A surface that mixes hydrophobic side chains with acidic ones poses two problems at once: a binder must cover the nonpolar parts while leaving each polar group either a partner or access to water. The site considered here, on the tRNA threonylcarbamoyladenosine biosynthesis protein TsaE from a Dehalococcoidia bacterium, is such a surface. Its helices present a tryptophan among aliphatic and acidic residues, and its loops add a tyrosine, an aspartate and exposed backbone.

The target sequence is: MRVSADAAGTVALGRCLADLLGPGDTVLLQGPLGSGKTTLAQGIAEGLGASAATSPTFVLIQEYRGGRLPVYHIDLYRIESEVEAWALGLTDYFYGDGVCLVEWPERAPALMPDDAVVIQIEFLDGEGRRLTFRATGPRSAEILRSFDERC

The starting binder is a nanobody of 122 residues: QVQLQESGGGLVQPGGSLTLSCAASGYTGGIRQMGWFRQAPGKENEGVAAIRIVDGYPTYADSVKGRFTISRDNAKDTVYLRMNSLKPEDTAIYYCASPVPDPTTKRLIDYWGQGTQVTVSS

Modelled complex:
């Protein structure tokens, strides 16, 4: 568990985590609207050295390019149904050439990878946030062990 | 690997009902969801309904909500699509599908049945 005092603190956590991510890794971001999921995702993309690019094929996916790895920022907030996400090819991004950052993964739980870092973000007083980190498989557990040691 | 077999298609009048079934066989332990897609002539494949295996939670396309019901029989690795109040625009080949993790790459790979024709016509 970590506490962030403000958006800059959340970005700093994302940048540090980014150093530990590799091809095919997924980070699932959970928390209420406005809790900082997008801020954390942007921090991770920044830590990978990537810049936002226009995604031409899936309006719920923002691609980041030019860094160490491709970053696919997937936001499922507005998905109407899980079968819709399935039909649009969401699963093609997981375990691929880059890092997937998924907001609102609970809207399509059957399509999520088995092995992911799960981050729950909750409000504290003011601009503070509580971030709870969970691993669901062996690769994500390796990532979090390194995160605990180096961040 | 996973094999999917549809049945239950046919010709039905507008307002009628049909029930499709999809039986899974082979290596079924990786199945986490089963669902139905359809393809009408000249149109793209579209998702119709899906059901999560762990908890039986169903999801539906907007075009079929309230008319179609997906359900499962855990004992037989079988899902059903009950289609009521059928319309001519429901005419399509209906395919059963399931995303299964590949044991080597971990990627979800879609397995498909052969399809069953549903025709809604006067």
């Amino acid at each position: 568990m970590r506490v962030s005092a403000d958006a800059a603190g959340t970005v700093a956590l994302g940048r540090c985590l980014a150093d530990l991510l590799g091809p095919g890794d997924t980070v699932l971001l959970q928390g209420p609207l406005g809790s900082g999921k997008t801020t954390l995702a942007q921090g991770i993309a920044e830590g990978l050295g990537a810049s936002a690019a226009t995604s031409p094929t899936f309006v719920l996916i923002q691609e980041y390019r030019g860094g160490r790895l491709p970053v696919y920022h997937i936001d499922l907030y507005r998905i109407e149904s899980e079968v819709e996400a399935w039909a649009l090819g969401l699963t093609d991004y997981f375990y691929g050439d880059g890092v997937c950052l998924v907001e609102w993964p609970e809207r399509a739980p059957a399509l999520m990878p088995d092995d992911a870092v799960v981050i729950q973000i909750e409000f504290l007083d003011g601009e503070g946030r509580r971030l709870t980190f969970r691993a669901t498989g062996p690769r994500s557990a390796e990532i979090l062990r390194s995160f605990d040691e180096r961040c | 690997q996973v094999q999917l077999q549809e049945s239950g298609g046919g010709l039905v009048q507008p307002g009628g009902s049909l029930t499709l079934s999809c039986a899974a066989s082979g290596y079924t332990g990786g199945i986490r969801q089963m669902g139905w897609f359809r393809q009408a002539p000249g149109k793209e494949n579209e998702g119709v309904a899906a059901i999560r295996i762990v908890d039986g939670y169903p999801t539906y396309a907007d075009s079929v909500k309230g008319r179609f019901t997906i359900s499962r029989d855990n004992a037989k690795d079988t899902v059903y699509l009950r289609m009521n109040s059928l319309k001519p625009e429901d005419t399509a080949i209906y395919y059963c599908a399931s995303p299964v993790p590949d044991p080597t790459t971990k990627r979800l790979i879609d397995y498909w049945g052969q399809g069953t024709q549903v025709t809604v016509s006067s």

Every structure and binding effect described here is computed, not measured. Residues are numbered sequentially along each chain, without an antibody numbering scheme.

In the starting model, target W86 is surrounded by binder Q33 in CDR1, F37 in the framework, A50 in CDR2, and A97, P99 and D110 in CDR3. Binder R32 and R52 form salt bridges with target D114 and E82, respectively, while binder K106 and R107 meet the loop bearing target Y95. Each variant is made from, and compared with, the best design so far, called the working design.

Variant R52T with L108P is predicted to be strongly affinity-lowering. Binder R52 pairs with target E82 and rests against P109 and A110, whereas threonine only grazes A110. In CDR3, proline keeps the leucine's contact with target T91 but loses L111, and neighboring binder R107 gives up its hydrogen bond to the target Y95 backbone. Either substitution could account for the decline, and neither is kept.

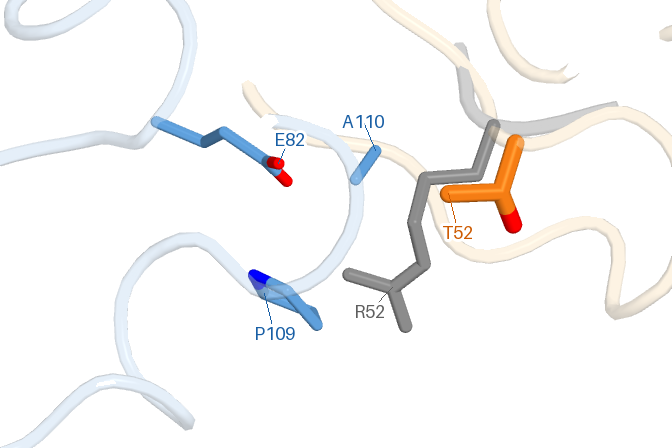
R52T beside target E82, P109 and A110, with the old side chain in gray, the new one in orange and target residues in blue. Here and below, any dashes link polar atoms that lie close in one sampled model; only those that persist from model to model count as bonds in the text.

Our model estimates that S98P greatly diminishes binding. This CDR3 serine has only a marginal contact with target W86, yet with proline, which makes no stable contact, the nanobody binds in a different pose. Proline restricts the backbone and removes its amide hydrogen, so it may disturb the placement of flanking binder residues A97 and P99.

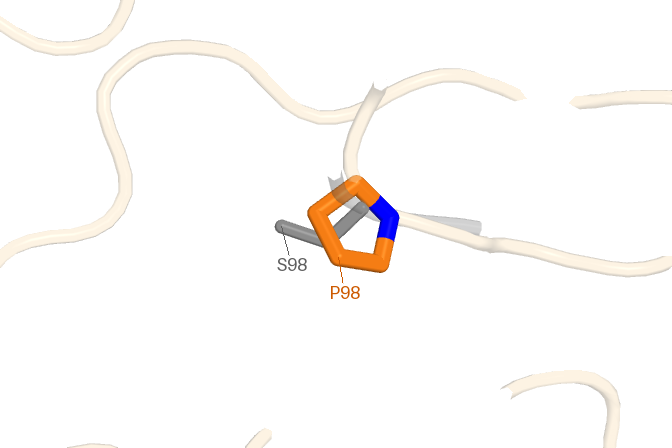
S98P, with the old binder superimposed on the new pose.

For variant T59V, predicted affinity is far lower than that of the working design. In CDR2, T59 lies against target E82 and hydrogen-bonds to the backbone of V83. With valine, the complex cannot be modelled with confidence. Valine has nearly the shape of threonine but carries a methyl in place of the hydroxyl, which points to the hydrogen bond as the important loss.

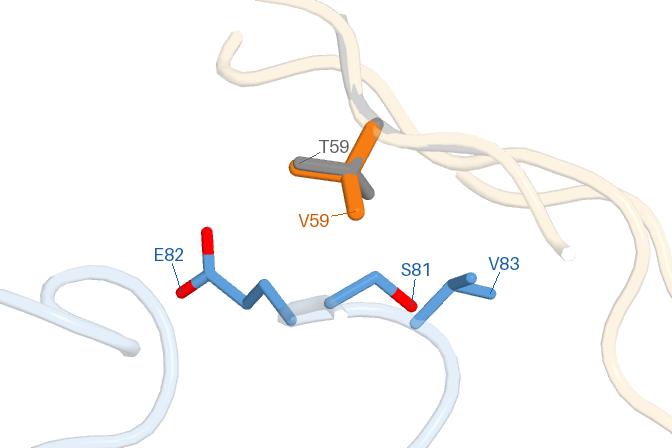
T59V laid onto the earlier pose, near target S81, E82 and V83.

Variant K106T is computed to lower affinity sharply. The CDR3 lysine leans on target Y95, and the threonine variant has no reliable binding geometry. The methylene chain of lysine can lie along an aromatic ring, a contact that a short, branched side chain may be unable to reach.

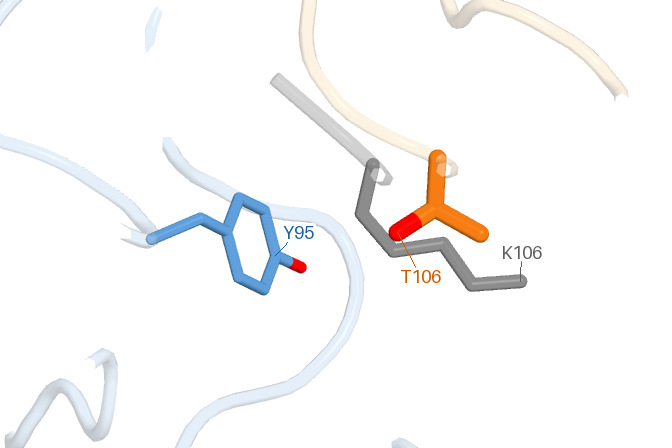
K106T laid onto the earlier pose, beside target Y95.

The model estimates that D110V weakens binding severely. Binder D110, in CDR3, both touches target W86 and hydrogen-bonds to it, and with valine the placement of the nanobody becomes uncertain. Although tryptophan is largely hydrophobic, its indole NH is a hydrogen-bond donor, and valine probably fails because it offers no acceptor.

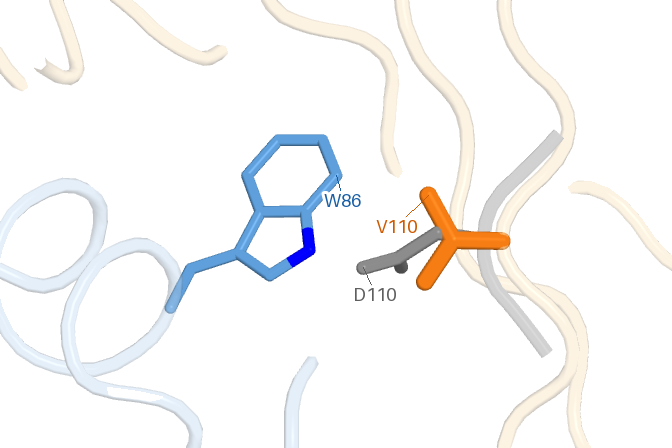
D110V laid onto the earlier pose, beside target W86.

With R32K and T105I together, predicted affinity is much lower. Binder R32, in CDR1, hydrogen-bonds to the backbone of target A110 and M112 while pairing with D114; binder T105, in CDR3, merely brushes target Y95. No dependable pose emerges for the variant. Lysine preserves the charge but lacks the broad guanidinium group that can serve several acceptors at once. That is a plausible cause, though the isoleucine may also contribute.

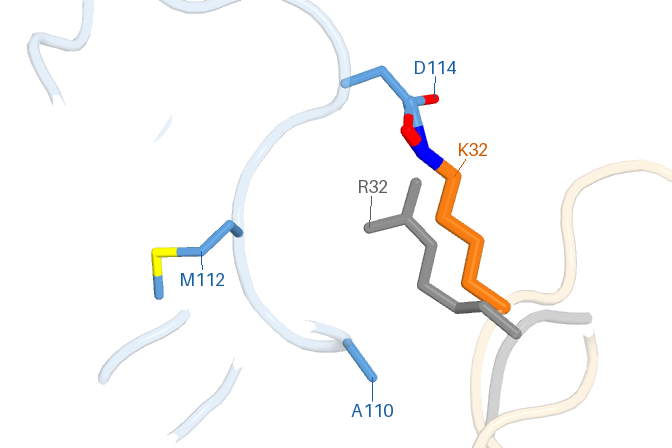
R32K with target A110, M112 and D114.

Variant G35Y with R107Y is predicted to be affinity-lowering. Binder G35, in CDR1, scarcely reaches target W86, while binder R107 lies on target Y95 and hydrogen-bonds to the backbone of D92, F94 and Y95. The variant docks differently, with Y35 against target A87 and Y107 against target V59. The new packing apparently does not make up for the lost grip on the loop.

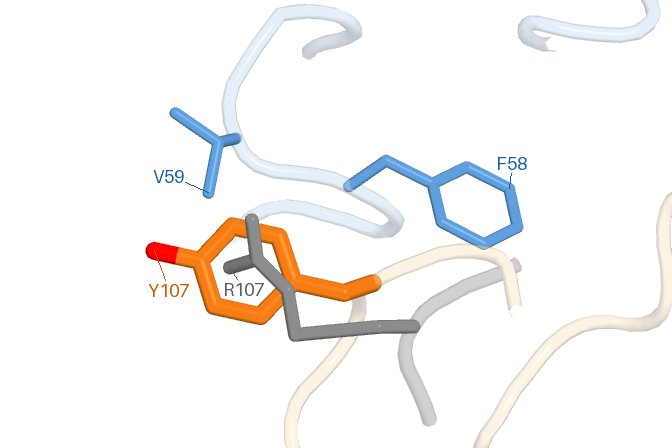
R107Y near target F58 and V59, with the old binder superimposed on the new pose.

Our model estimates that T59N with R107Y greatly reduces binding. Both original residues hydrogen-bond to target backbone, T59 at V83 and R107 around Y95, and without them the model settles on no convincing complex. Asparagine and tyrosine can also donate hydrogen bonds, so reach and geometry may matter as much as polarity, although the two effects cannot be separated.

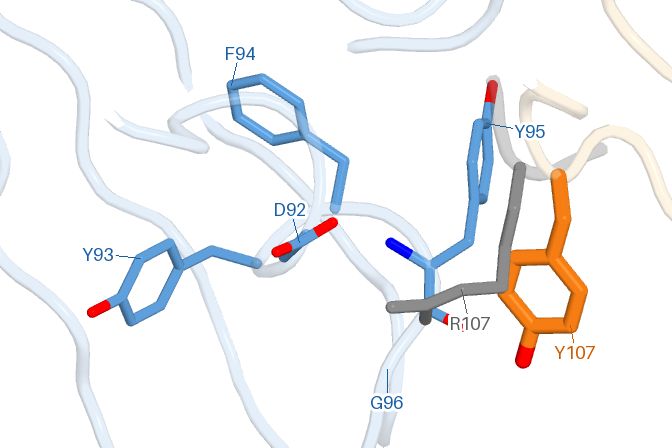
R107Y laid onto the earlier pose, along target D92 to G96.

For R107D with L108V, computed affinity falls far below that of the working design. The original pair holds the target Y95 loop and covers target T91 and L111; the new pair cannot be placed reliably. Aspartate would bring negative charge toward backbone carbonyls and target D92, and valine shortens the hydrophobic reach, so both could be unfavorable.

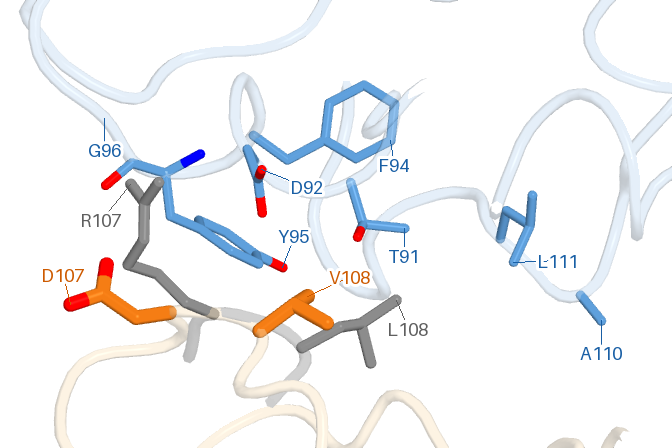
R107D and L108V among target residues including T91, D92, Y95 and L111.

Variant Q33K is predicted to carry a large loss of affinity. Binder Q33 sits against target W86 and A110, and lysine leaves the binding mode unresolved. Even with target E82 nearby, this position may be too sheltered for a charged amine, which is costly to remove from water.

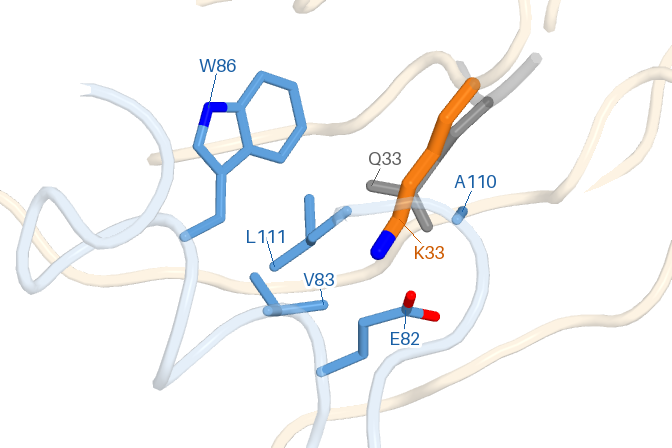
Q33K with target E82, V83, W86, A110 and L111.

By the model's estimate, G35R with D110E greatly diminishes binding. Binder G35 lies at the edge of contact with target W86, to which binder D110 hydrogen-bonds, and the variant yields no trustworthy pose. Arginine may crowd the tryptophan, or the extra methylene of glutamate may misplace the acceptor. The starting sequence is still the working design.

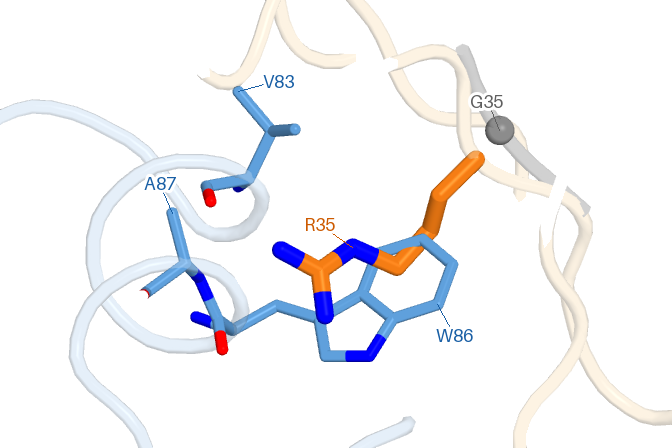
G35R laid onto the earlier pose, near target V83, W86 and A87.

For variant P99L, predicted affinity is higher than that of the working design. Proline and leucine at this CDR3 position both contact target W86, while binder D110 loses its packing on that residue but keeps its hydrogen bond. The contacts alone do not explain the gain, though a larger, more flexible hydrophobic side chain may fit the surface better. P99L is carried forward.

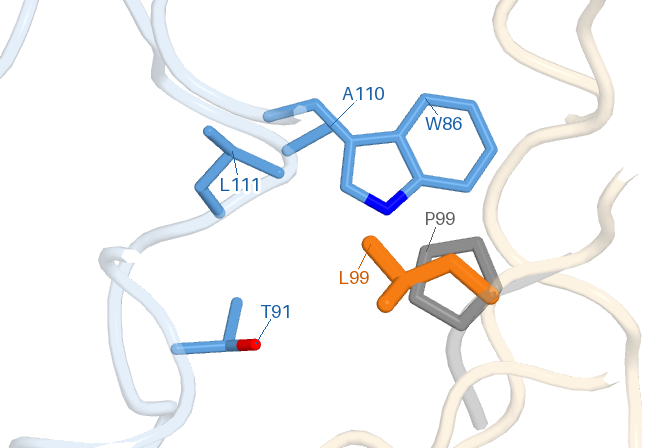
P99L with target W86, T91, A110 and L111.

Variant A97P with L108T is computed to be strongly affinity-lowering. Binder A97 rests on target W86, and binder L108 on target T91 and L111. In the variant's altered pose, P97 has no persistent contact, and T108 instead touches target A87 and hydrogen-bonds to its backbone. A constrained backbone at the base of CDR3 and the loss of a hydrophobic contact are both credible causes.

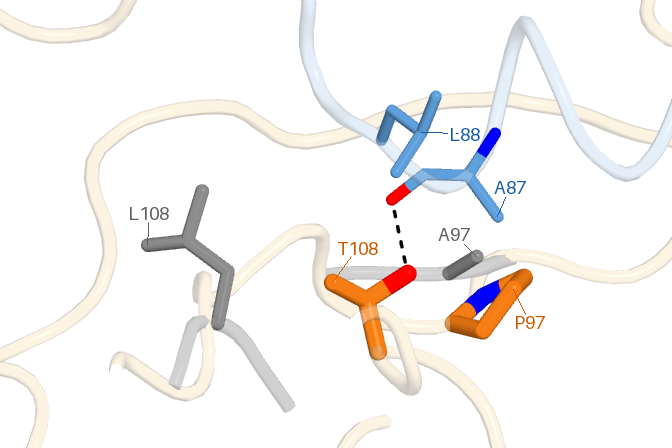
A97P and L108T near target A87 and L88, with the old binder superimposed on the new pose.

Our model estimates that G35N weakens binding by a wide margin. Where glycine hardly meets target W86, asparagine hydrogen-bonds to its backbone, but the nanobody shifts to another pose. Together with the tyrosine and arginine variants, this single substitution suggests that binder position 35 is useful for the room it leaves.

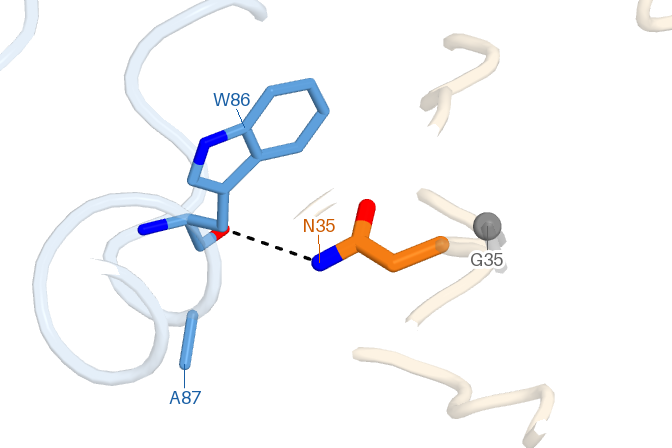
G35N near target W86 and A87, with the old binder superimposed on the new pose.

With R52V and R107F, predicted affinity is lower. In this working design, binder R52 lies against target A110, which valine only skims. Phenylalanine preserves the contact of R107 with target Y95 but none of its hydrogen bonds to the backbone, and binder L108 loses target L111. Covering the tyrosine seems an incomplete replacement for arginine, although R52V may share the cost.

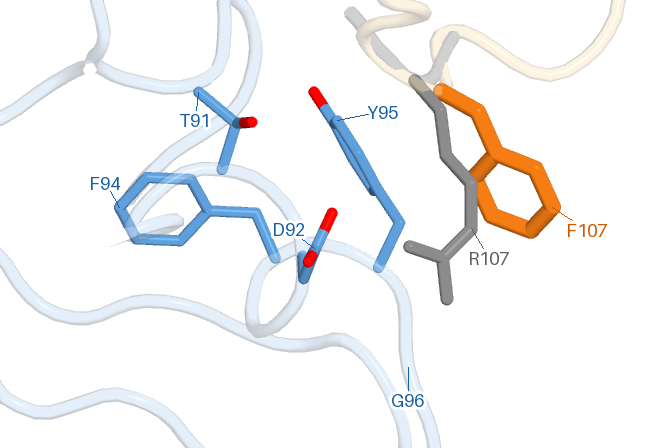
R107F with target T91, D92, F94, Y95 and G96.

Variant Q33L with D110N is predicted to be affinity-enhancing. Leucine retains the glutamine's contacts with target W86 and A110 and adds one with E82. Asparagine maintains the hydrogen bond to target W86, and binder R32 ceases to pack against target A110. A nonpolar residue at 33 and a neutral acceptor at 110 may both be cheaper to bury, consistent with the results for Q33K and D110V. Neither substitution is tested alone, and both join the working design.

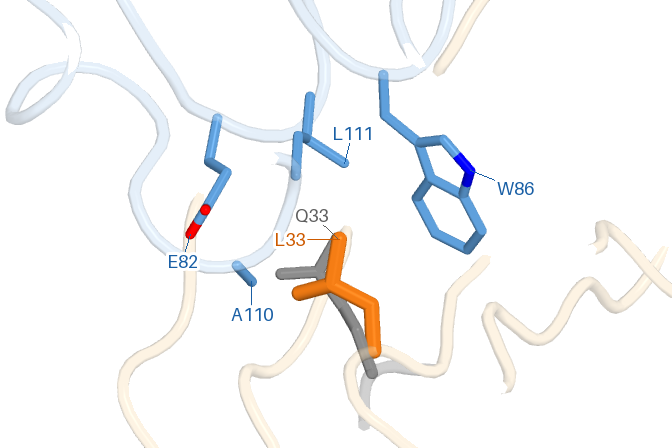
Q33L with target E82, W86, A110 and L111.

The model estimates that T59K diminishes binding. The threonine's hydrogen bond to the target V83 backbone disappears, and lysine makes only glancing contact with target E82, forming no salt bridge. Binder L33 also loses target E82, although binder R32 regains its packing on target A110. As the valine and asparagine variants suggest, a short, well-placed hydroxyl appears to suit this position, and T59 stays.

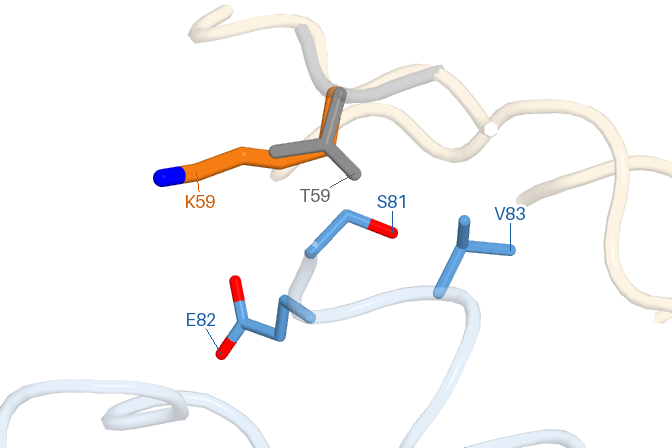
T59K with target S81, E82 and V83.

The best design overall carries Q33L, P99L and D110N. It is predicted to bind far better than the starting nanobody, and its interface is modelled with confidence, with binder L99 now reaching target T91 and L111 as well as W86.

Its sequence is: QVQLQESGGGLVQPGGSLTLSCAASGYTGGIRLMGWFRQAPGKENEGVAAIRIVDGYPTYADSVKGRFTISRDNAKDTVYLRMNSLKPEDTAIYYCASLVPDPTTKRLINYWGQGTQVTVSS

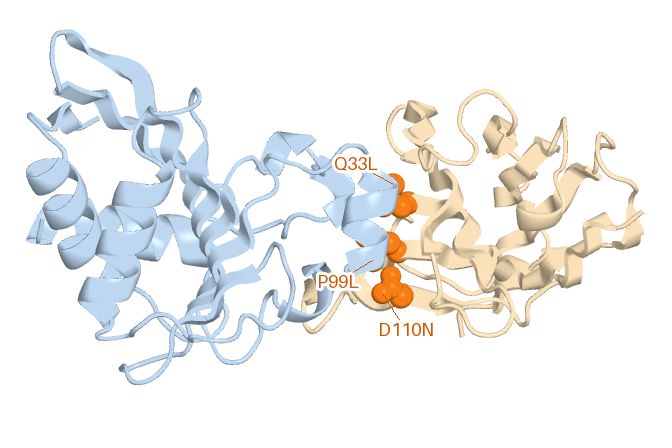
The final complex, with the target in pale blue, the binder in pale orange and the side chains introduced by Q33L, P99L and D110N as orange spheres.

Against this target, the predictions favor a hydrophobic enclosure for W86 that also offers it a hydrogen-bond partner. On the binder, that means leucines at 33 and 99, phenylalanine at 37, alanines at 50 and 97, and a short acceptor such as asparagine at 110, with L108 extending the cover over target T91 and L111. Binder F37 and A50 are never varied, so their role is inferred from contacts alone.

Around this center, the predictions favor binder side chains that engage target backbone and acidic groups: R32 at target A110, M112 and D114, R52 at target E82, T59 at target V83, and R107 along the target Y95 loop, with the long side chain of binder K106 against that tyrosine. They disfavor proline at binder position 98 and possibly 97, added bulk at 35, lysine at 33, and replacements that keep a residue's approximate size while discarding its hydrogen bonds.